Client: My target is a helix-turn-helix DNA binding domain protein from Caudoviricetes, possibly just one domain of it: MTKKAKSIQAERDTSTSKLQQKTLRNAYRHGMTWDDDEVSLLVNGIQKDQTTFEMAMALGRSYYSVQGARAHVRFAMDHINVIRKAAK

The starting nanobody is: QVQLVETGGGLVQAGGSLRLSCAASGRTFSLIRIAWFRQAPGTEREFVALIDRGGDTDYADSVKGRFVISRDNDKNMAYLQMNSLKSEDTAIYYCGAGYGSGIEYGDDPGVYPYWGQGTQVTVSS

Modelled complex:
Amino acid sequence: MTKKAKSIQAERDTSTSKLQQKTLRNAYRHGMTWDDDEVSLLVNGIQKDQTTFEMAMALGRSYYSVQGARAHVRFAMDHINVIRKAAK
Amino acid sequence: QVQLVETGGGLVQAGGSLRLSCAASGRTFSLIRIAWFRQAPGTEREFVALIDRGGDTDYADSVKGRFVISRDNDKNMAYLQMNSLKSEDTAIYYCGAGYGSGIEYGDDPGVYPYWGQGTQVTVSS
């Protein structure tokens, strides 16, 4: 079985600090405000079970930036019924 | 956001040539990586070729030496020149775009959040 070093699947055992370094080289959107399109892509990626690394590469953002954004989205989704009821 | 439209598909005899175009609109074209994938009925989407922001390219082994990817940043266009076509090249060809750079991981469809609708290429014997 040949394992490609450049495959996304080959990175499943790579430490998060190494994944952060790999994505930083690609993160030309780093520090930029998340627009609605990016947030939509993030939500769709969660629903499709895309990994944090895949989404970081797709969005041009660092691993830790996407990891944090995913946590915020999951928090909002876990509480969506309470949030919706509180909003008029 | 990036919107993509493929053109140039059609019917061609084996051994012939065809040029596919991918027109992009939206965010700055020079900042995106463009790839071509293809899908035959009953198969998964297969990587064909990519070109990164700086012009570096990569190809699937099955098309090396026959296909050439290029980009024209002034026209917001990417192209796939397909030569020496075989019946095995028959598929719907899709262009994809993403914000990754370089060729690393560029053969994974998951790194391209934007896709066109596809254009059919049919190679007859």
């Amino acid at each position: 079985m040949t394992k490609k070093a450049k495959s996304i699947q080959a990175e499943r055992d790579t430490s998060t600090s190494k994944l952060q370094q790999k994505t930083l080289r690609n993160a030309y959107r780093h520090g930029m405000t998340w627009d609605d399109d990016e947030v939509s892509l993030l939500v769709n990626g969660i629903q499709k079970d895309q990994t944090t690394f895949e989404m970081a590469m797709a969005l041009g953002r660092s691993y830790y930036s996407v990891q944090g954004a995913r946590a915020h989205v999951r928090f909002a989704m876990d509480h969506i019924n309470v949030i919706r009821k509180a909003a008029k | 956001q990036v919107q993509l439209v493929e053109t140039g598909g059609g019917l061609v005899q084996a051994g012939g040539s065809l040029r596919l175009s991918c027109a992009a609109s939206g965010r700055t074209f020079s900042l995106i990586r463009i790839a071509w994938f293809r899908q035959a009925p009953g198969t998964e989407r297969e990587f064909v070729a990519l070109i990164d922001r700086g012009g570096d390219t990569d190809y699937a082994d099955s098309v090396k030496g026959r296909f050439v990817i290029s980009r024209d940043n002034d026209k917001n266009m990417a192209y796939l020149q397909m030569n020496s076509l075989k019946s095995e090249d028959t598929a719907i060809y899709y262009c994809g775009a993403g914000y990754g750079s370089g060729i690393e991981y560029g053969d994974d469809p998951g790194v391209y959040p934007y896709w066109g609708q596809g254009t059919q290429v049919t190679v007859s014997s």

How does it sit, numbering each chain sequentially?

Consultant: These structures and outcomes come from a prediction model, so real binding may differ. The binder's CDR3 makes most of the contact. Its Tyr105 lies against target Lys6, Ser7, Ile8, Glu11 and Phe53, Val111 against Ile8 and Met57, and Pro113 against Leu41 and Ala58. Binder Leu31, Arg53 and Tyr99 gather around target Tyr28, while Arg27 in CDR1 forms a salt bridge with target Asp35.

Client: What does the replacement P113F do?

Consultant: Pro113 rests on target Leu41 and Ala58. With phenylalanine, the design ranks lower. No reliable pose emerges, perhaps because the large ring lacks room against those helices.

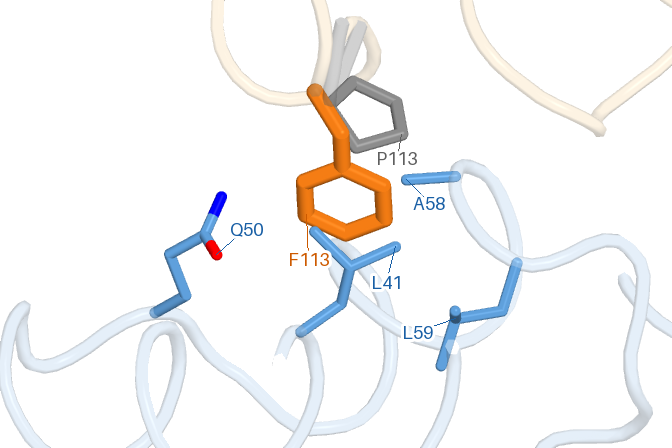
P113F near target Leu41, Gln50, Ala58 and Leu59, with the old side chain gray, the new one orange and the target's residues blue. Each close-up shows one of several predicted models, with close polar atoms joined by dashes; the discussion ignores those that don't recur across predictions.

Client: And R53S/Y114Q?

Consultant: Binder Arg53 lies against target Tyr28, while Tyr114 hydrogen-bonds to target Asp37 and touches Leu41. The calculation disfavors the pair, and the binder's placement is uncertain. Both replacements remove packing surface, so either could be responsible.

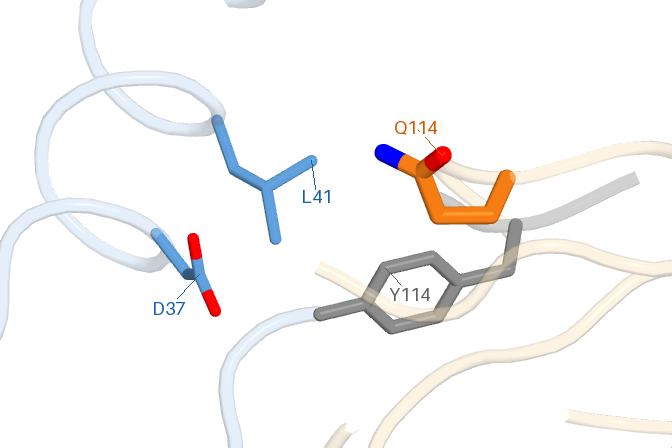
Y114Q beside target Asp37 and Leu41.

Client: How about D58E/G100Y?

Consultant: Binder Asp58 in CDR2 has no consistent contact, and Gly100 makes a backbone-to-backbone hydrogen bond with target Met57. The ranking barely moves. The pose is too doubtful to show whether that bond survives.

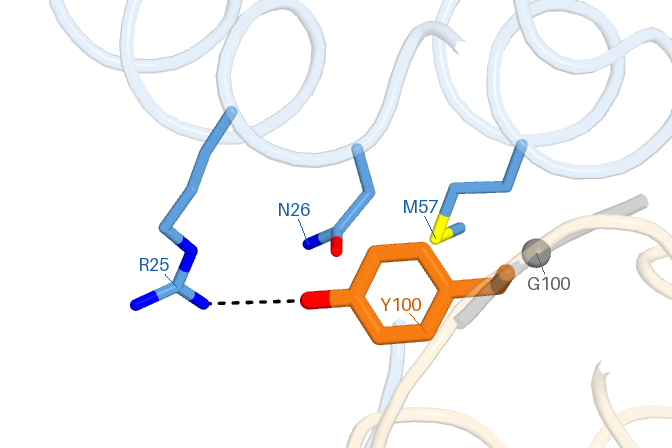
G100Y with target Arg25, Asn26 and Met57.

Client: What happens with L31I/V111F?

Consultant: The backbone of binder Leu31 hydrogen-bonds to target Tyr28, and Val111 sits against target Ile8 and Met57. The modelled interface deteriorates, leaving no dependable pose. Phenylalanine may crowd a site that suits valine, though the isoleucine could also contribute.

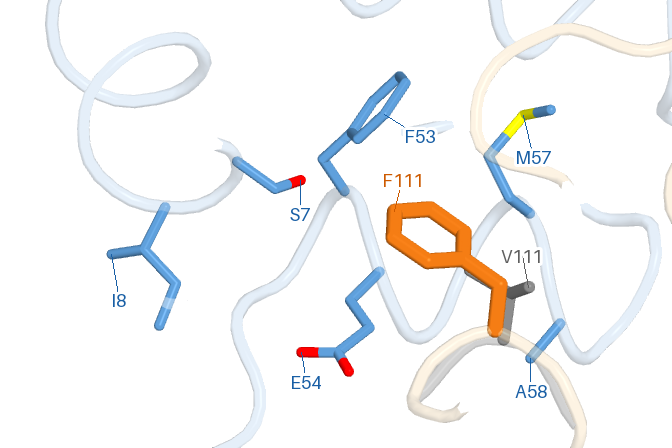
V111F among target Ser7, Ile8, Phe53, Glu54, Met57 and Ala58.

Client: What about D108G/Y114W?

Consultant: Binder Asp108 touches target Ile8 but lies near Glu54, another negative charge. Tyr114 meets target Asp37 and Leu41. This design ranks about level with the start. Gly108 makes no lasting contact, Trp114 keeps Leu41 without the Asp37 bond, and binder Tyr99 gains target Arg29. Relief from repulsion may offset the lost contacts.

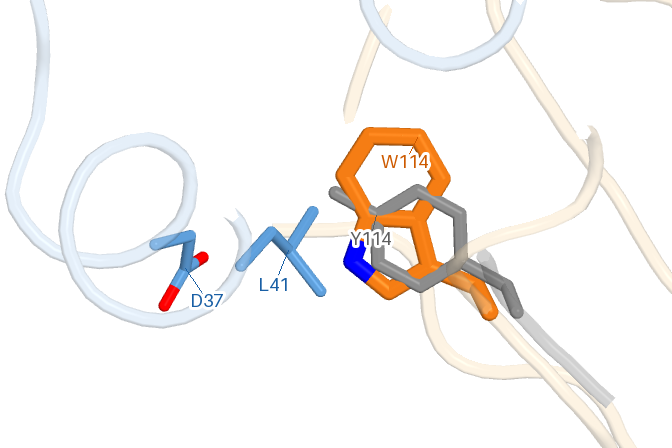
Y114W next to target Asp37 and Leu41.

Client: How does E104V/Y105Q fare?

Consultant: Binder Glu104 only grazes target Lys6, Lys22, Arg25 and Met57. Tyr105 covers the patch around target Ile8 and Phe53 and hydrogen-bonds to Glu11. The pair ranks lower, with no trustworthy pose. Losing the broad aromatic ring is a likely cause, but an acid near positive target residues disappears too.

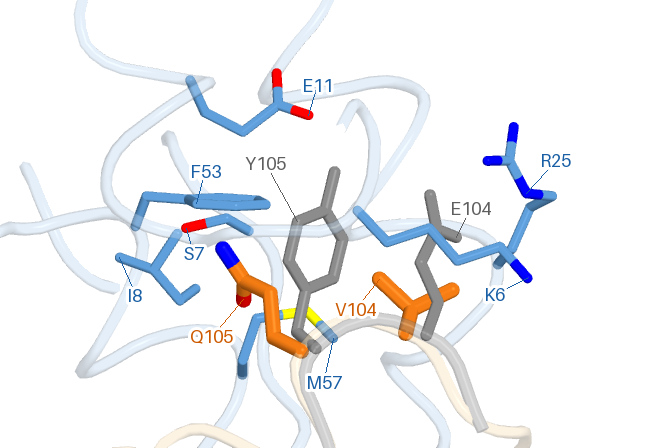
E104V/Y105Q laid onto the earlier design's pose, with target Lys6, Ser7, Ile8, Glu11, Arg25, Phe53 and Met57.

Client: And L31K/G110N?

Consultant: Both binder residues hydrogen-bond through their backbones, Leu31 to target Tyr28 and Gly110 to target Gln50. The calculation has no real preference here. Backbone bonds can survive a change of side chain, but the pose is too uncertain to confirm that.

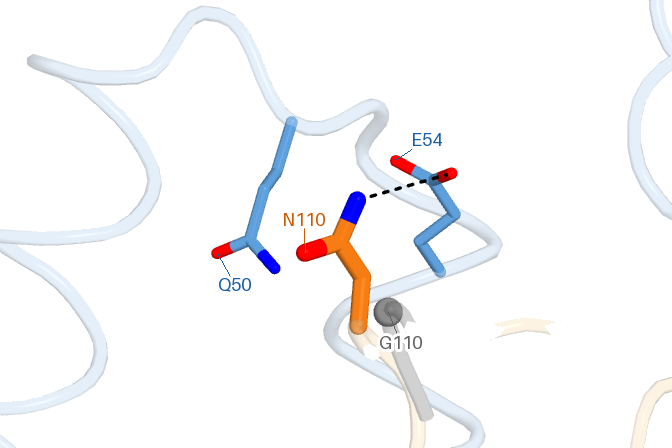
G110N near target Gln50 and Glu54.

Client: What does R27F/G110H give?

Consultant: Binder Arg27 pairs with target Asp35, despite the like charge of Arg29 nearby, and Gly110 bonds to target Gln50. This combination is disfavored, and the model cannot place it with confidence. Phenylalanine cannot form the salt bridge, and histidine may be too bulky; their effects are not separable.

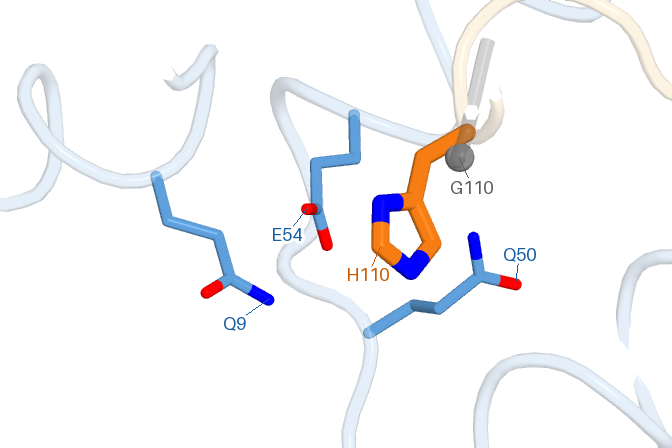
G110H with target Gln9, Gln50 and Glu54.

Client: What about I103K alone?

Consultant: Binder Ile103 has no stable contact in the starting design. The ranking stays about the same, and an unresolved pose leaves the lysine's contacts unknown. The starting design remains the best design so far.

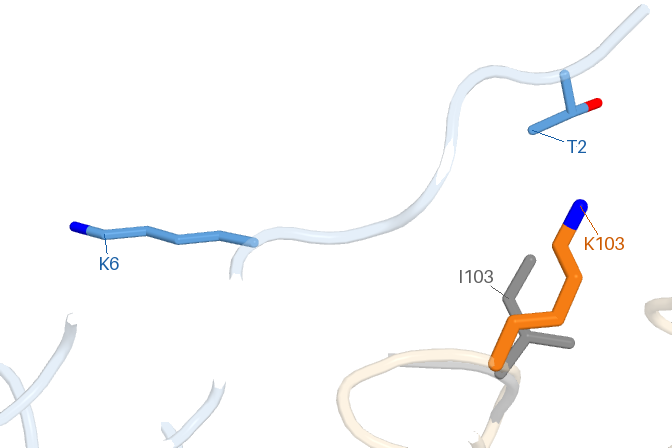
I103K near target Thr2 and Lys6.

Client: And R27I/G98E?

Consultant: Arg27 supplies the salt bridge to target Asp35, while binder Gly98 just brushes target Ala58. The design ranks lower and has no convincing pose. Again a nonpolar residue replaces the positive charge, but glutamate also adds bulk and charge where there was no side chain.

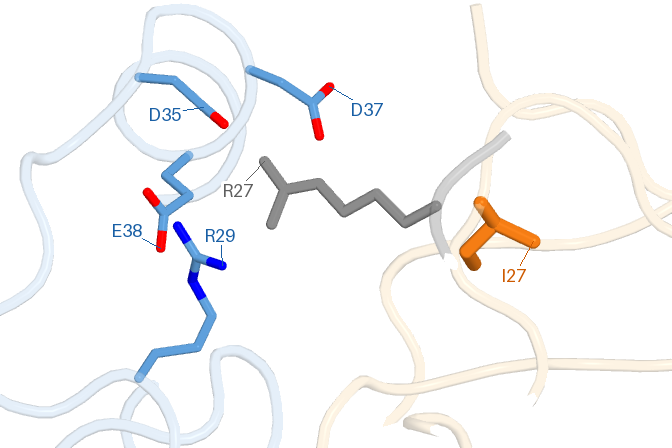
R27I laid onto the earlier design's pose, with target Arg29, Asp35, Asp37 and Glu38.

Client: What does G98Y do by itself?

Consultant: Gly98, at the start of CDR3, has only that faint contact with target Ala58. With tyrosine the modelled interface deteriorates, and no firm placement results. Together with the glutamate design, this suggests the loop needs glycine's small size or backbone freedom here.

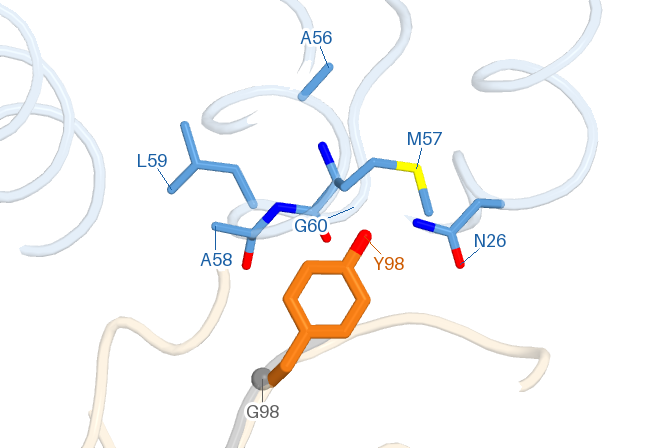
G98Y laid onto the earlier design's pose, with target Asn26, Ala56, Met57, Ala58, Leu59 and Gly60.

Client: How about S101Y?

Consultant: Binder Ser101 hydrogen-bonds to target Asn26. The ranking is essentially unchanged. Tyr101 lies against Asn26 and makes a backbone hydrogen bond with it, so the ring seems tolerated without adding much.

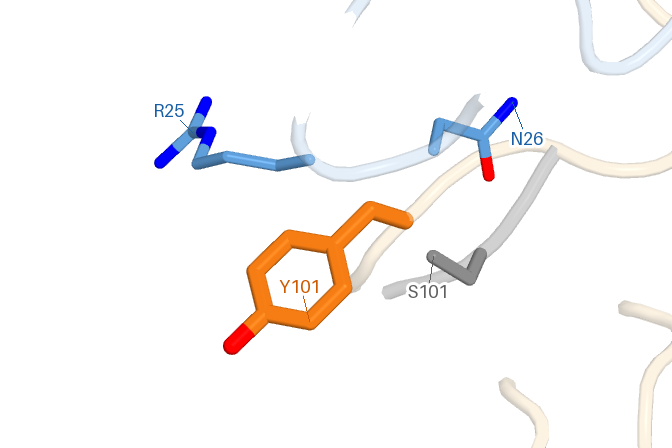
S101Y beside target Arg25 and Asn26.

Client: What happens with D108S/P113A?

Consultant: Binder Asp108 touches target Ile8 close to the negative Glu54, and Pro113 rests on target Leu41 and Ala58. The modelled interface improves greatly, making this the best design so far. Ser108 keeps Ile8 and hydrogen-bonds to Glu54, while Ala113 retains only Ala58. Binder Tyr99 gains contact with target Arg29 and Gly60, plus a backbone bond with Met57.

Serine plausibly turns repulsion into attraction, whereas glycine could only remove the charge. Alanine may let the loop settle closer, consistent with phenylalanine's poor showing there. Neither replacement appears alone, so the credit is shared.

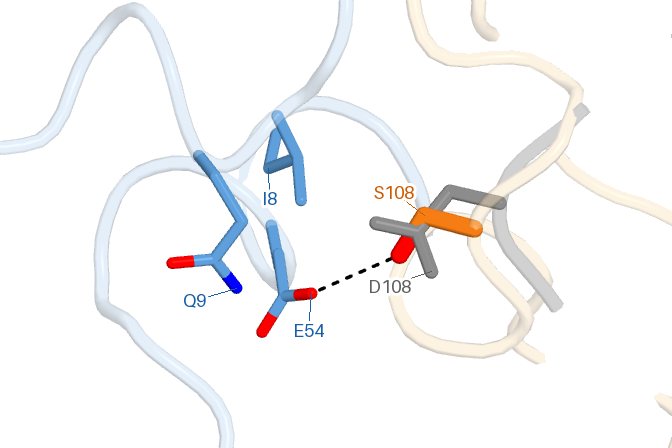
D108S with target Ile8, Gln9 and Glu54.

Client: Building on that, what about E104D?

Consultant: In this design, binder Glu104 lies against target Lys6. The replacement is favored and is carried forward. Asp104 keeps that contact and adds a hydrogen bond to the Lys6 backbone, probably because the shorter side chain positions its carboxylate better. Elsewhere, binder Leu31 gains packing against target Tyr28 and Arg53 bonds to target Asn26, while Tyr99 loses a backbone bond with target Ala58.

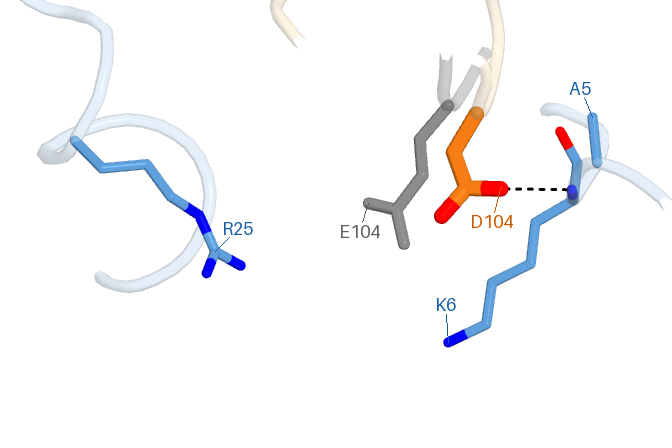
E104D near target Ala5, Lys6 and Arg25.

Client: And adding G54E/I103K?

Consultant: Binder Gly54 in CDR2 has no regular contact, and Ile103 now rests on target Ala5. The result is about level with the best design so far, so neither replacement is kept. The new glutamate finds no steady partner and Lys103 only skims Ala5, suggesting that both positions are peripheral.

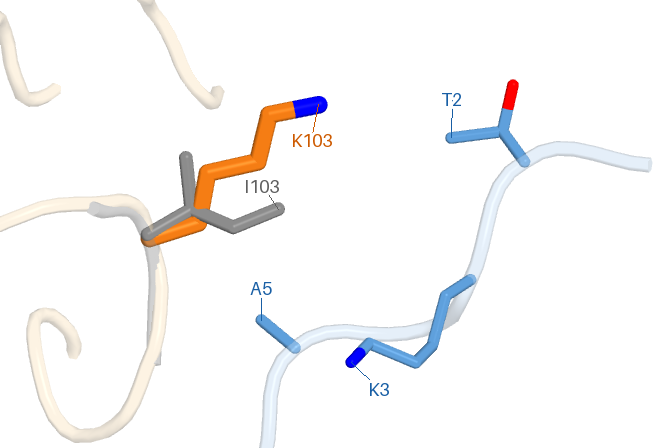
I103K with target Thr2, Lys3 and Ala5.

Client: What about Y105F/G110F?

Consultant: Binder Tyr105 now spans target Lys6, Ser7, Ile8, Glu11, Phe53 and Met57, bonding backbone-to-backbone with Lys6 and also hydrogen-bonding to Glu11. Gly110 bonds to target Gln50. This design ranks far lower, without a credible pose. Phe105 lacks the hydroxyl that can bond to Glu11, and Phe110 may crowd the loop. Either could explain the drop.

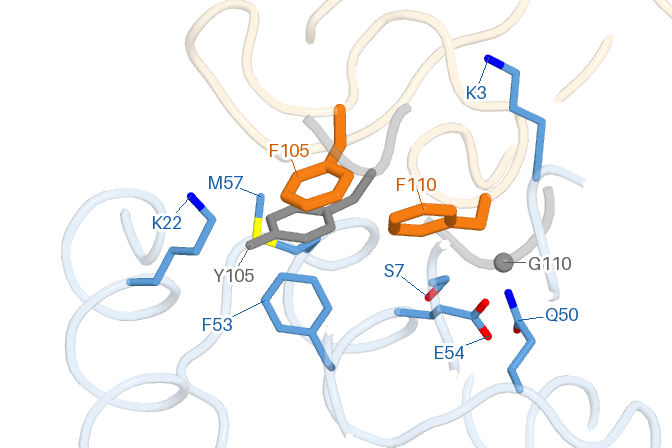
Y105F/G110F with target Lys3, Ser7, Lys22, Gln50, Phe53, Glu54 and Met57.

Client: And I32Y/I103K?

Consultant: Binder Ile32 in CDR1 makes no persistent contact, and Ile103 rests on target Ala5. The calculation favors the pair, and both are kept. Tyr32 also stays without a steady partner, Lys103 only grazes Ala5, and binder Tyr114 loses its bond to target Asp37. These contacts don't explain the gain. Designs with Lys103 were neutral earlier, which hints at an indirect role for Tyr32, but nothing isolates it.

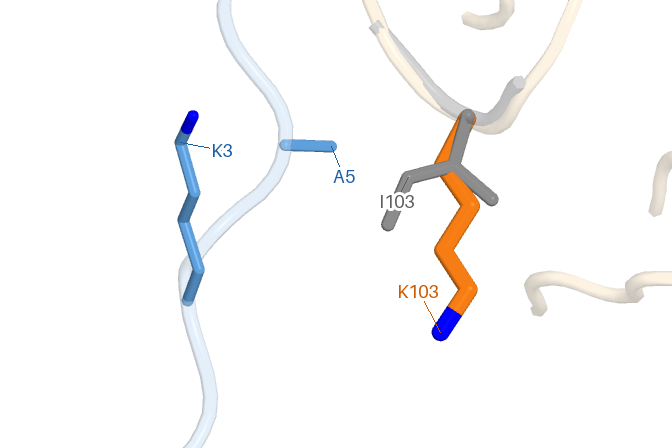
I103K beside target Lys3 and Ala5.

Client: Which design is best overall?

Consultant: That one, carrying I32Y/I103K/E104D/D108S/P113A. It ranks far higher than the start, and its interface is predicted with confidence. Its sequence is: QVQLVETGGGLVQAGGSLRLSCAASGRTFSLYRIAWFRQAPGTEREFVALIDRGGDTDYADSVKGRFVISRDNDKNMAYLQMNSLKSEDTAIYYCGAGYGSGKDYGDSPGVYAYWGQGTQVTVSS

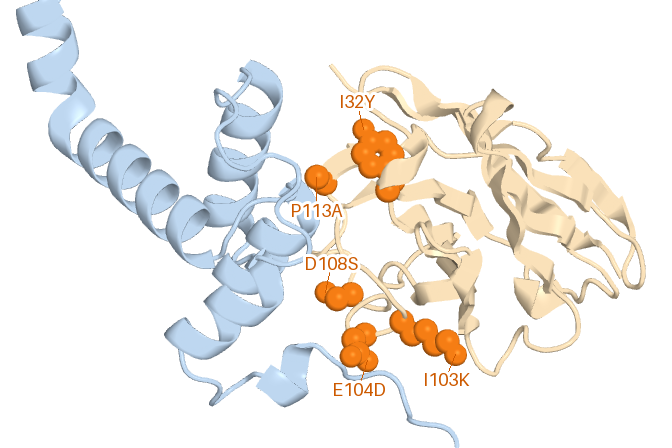
The whole final complex, with the target pale blue, the binder pale orange and the side chains that differ from the start as orange spheres.

Client: So what does this target want from a binder?

Consultant: The predictions favor an interface carried by CDR3. Tyr105 covers the patch around target Ile8, Phe53 and Met57 and bonds to Glu11. Tyr99 lies against target Tyr28, Arg29, Leu59 and Gly60, and both it and Gly100 bond to the Met57 backbone. Compact Val111 meets target Glu54 and Met57, and aromatic Tyr114 meets Leu41.

Around these, the best design has a short acid at 104 for the target's Lys6 backbone, a small neutral hydrogen-bond donor at 108 for Glu54, and a small residue at 113 against Ala58. Binder Arg27 supplies positive charge for target Asp35, Asp37 and Glu38, while Leu31 and Arg53 flank Tyr28.

The calculation argues against large side chains at binder positions 98 and 113. Less certainly, because the evidence comes from paired replacements, it disfavors rings at 110 and 111, an acid at 108, and giving up Arg27 or Tyr105.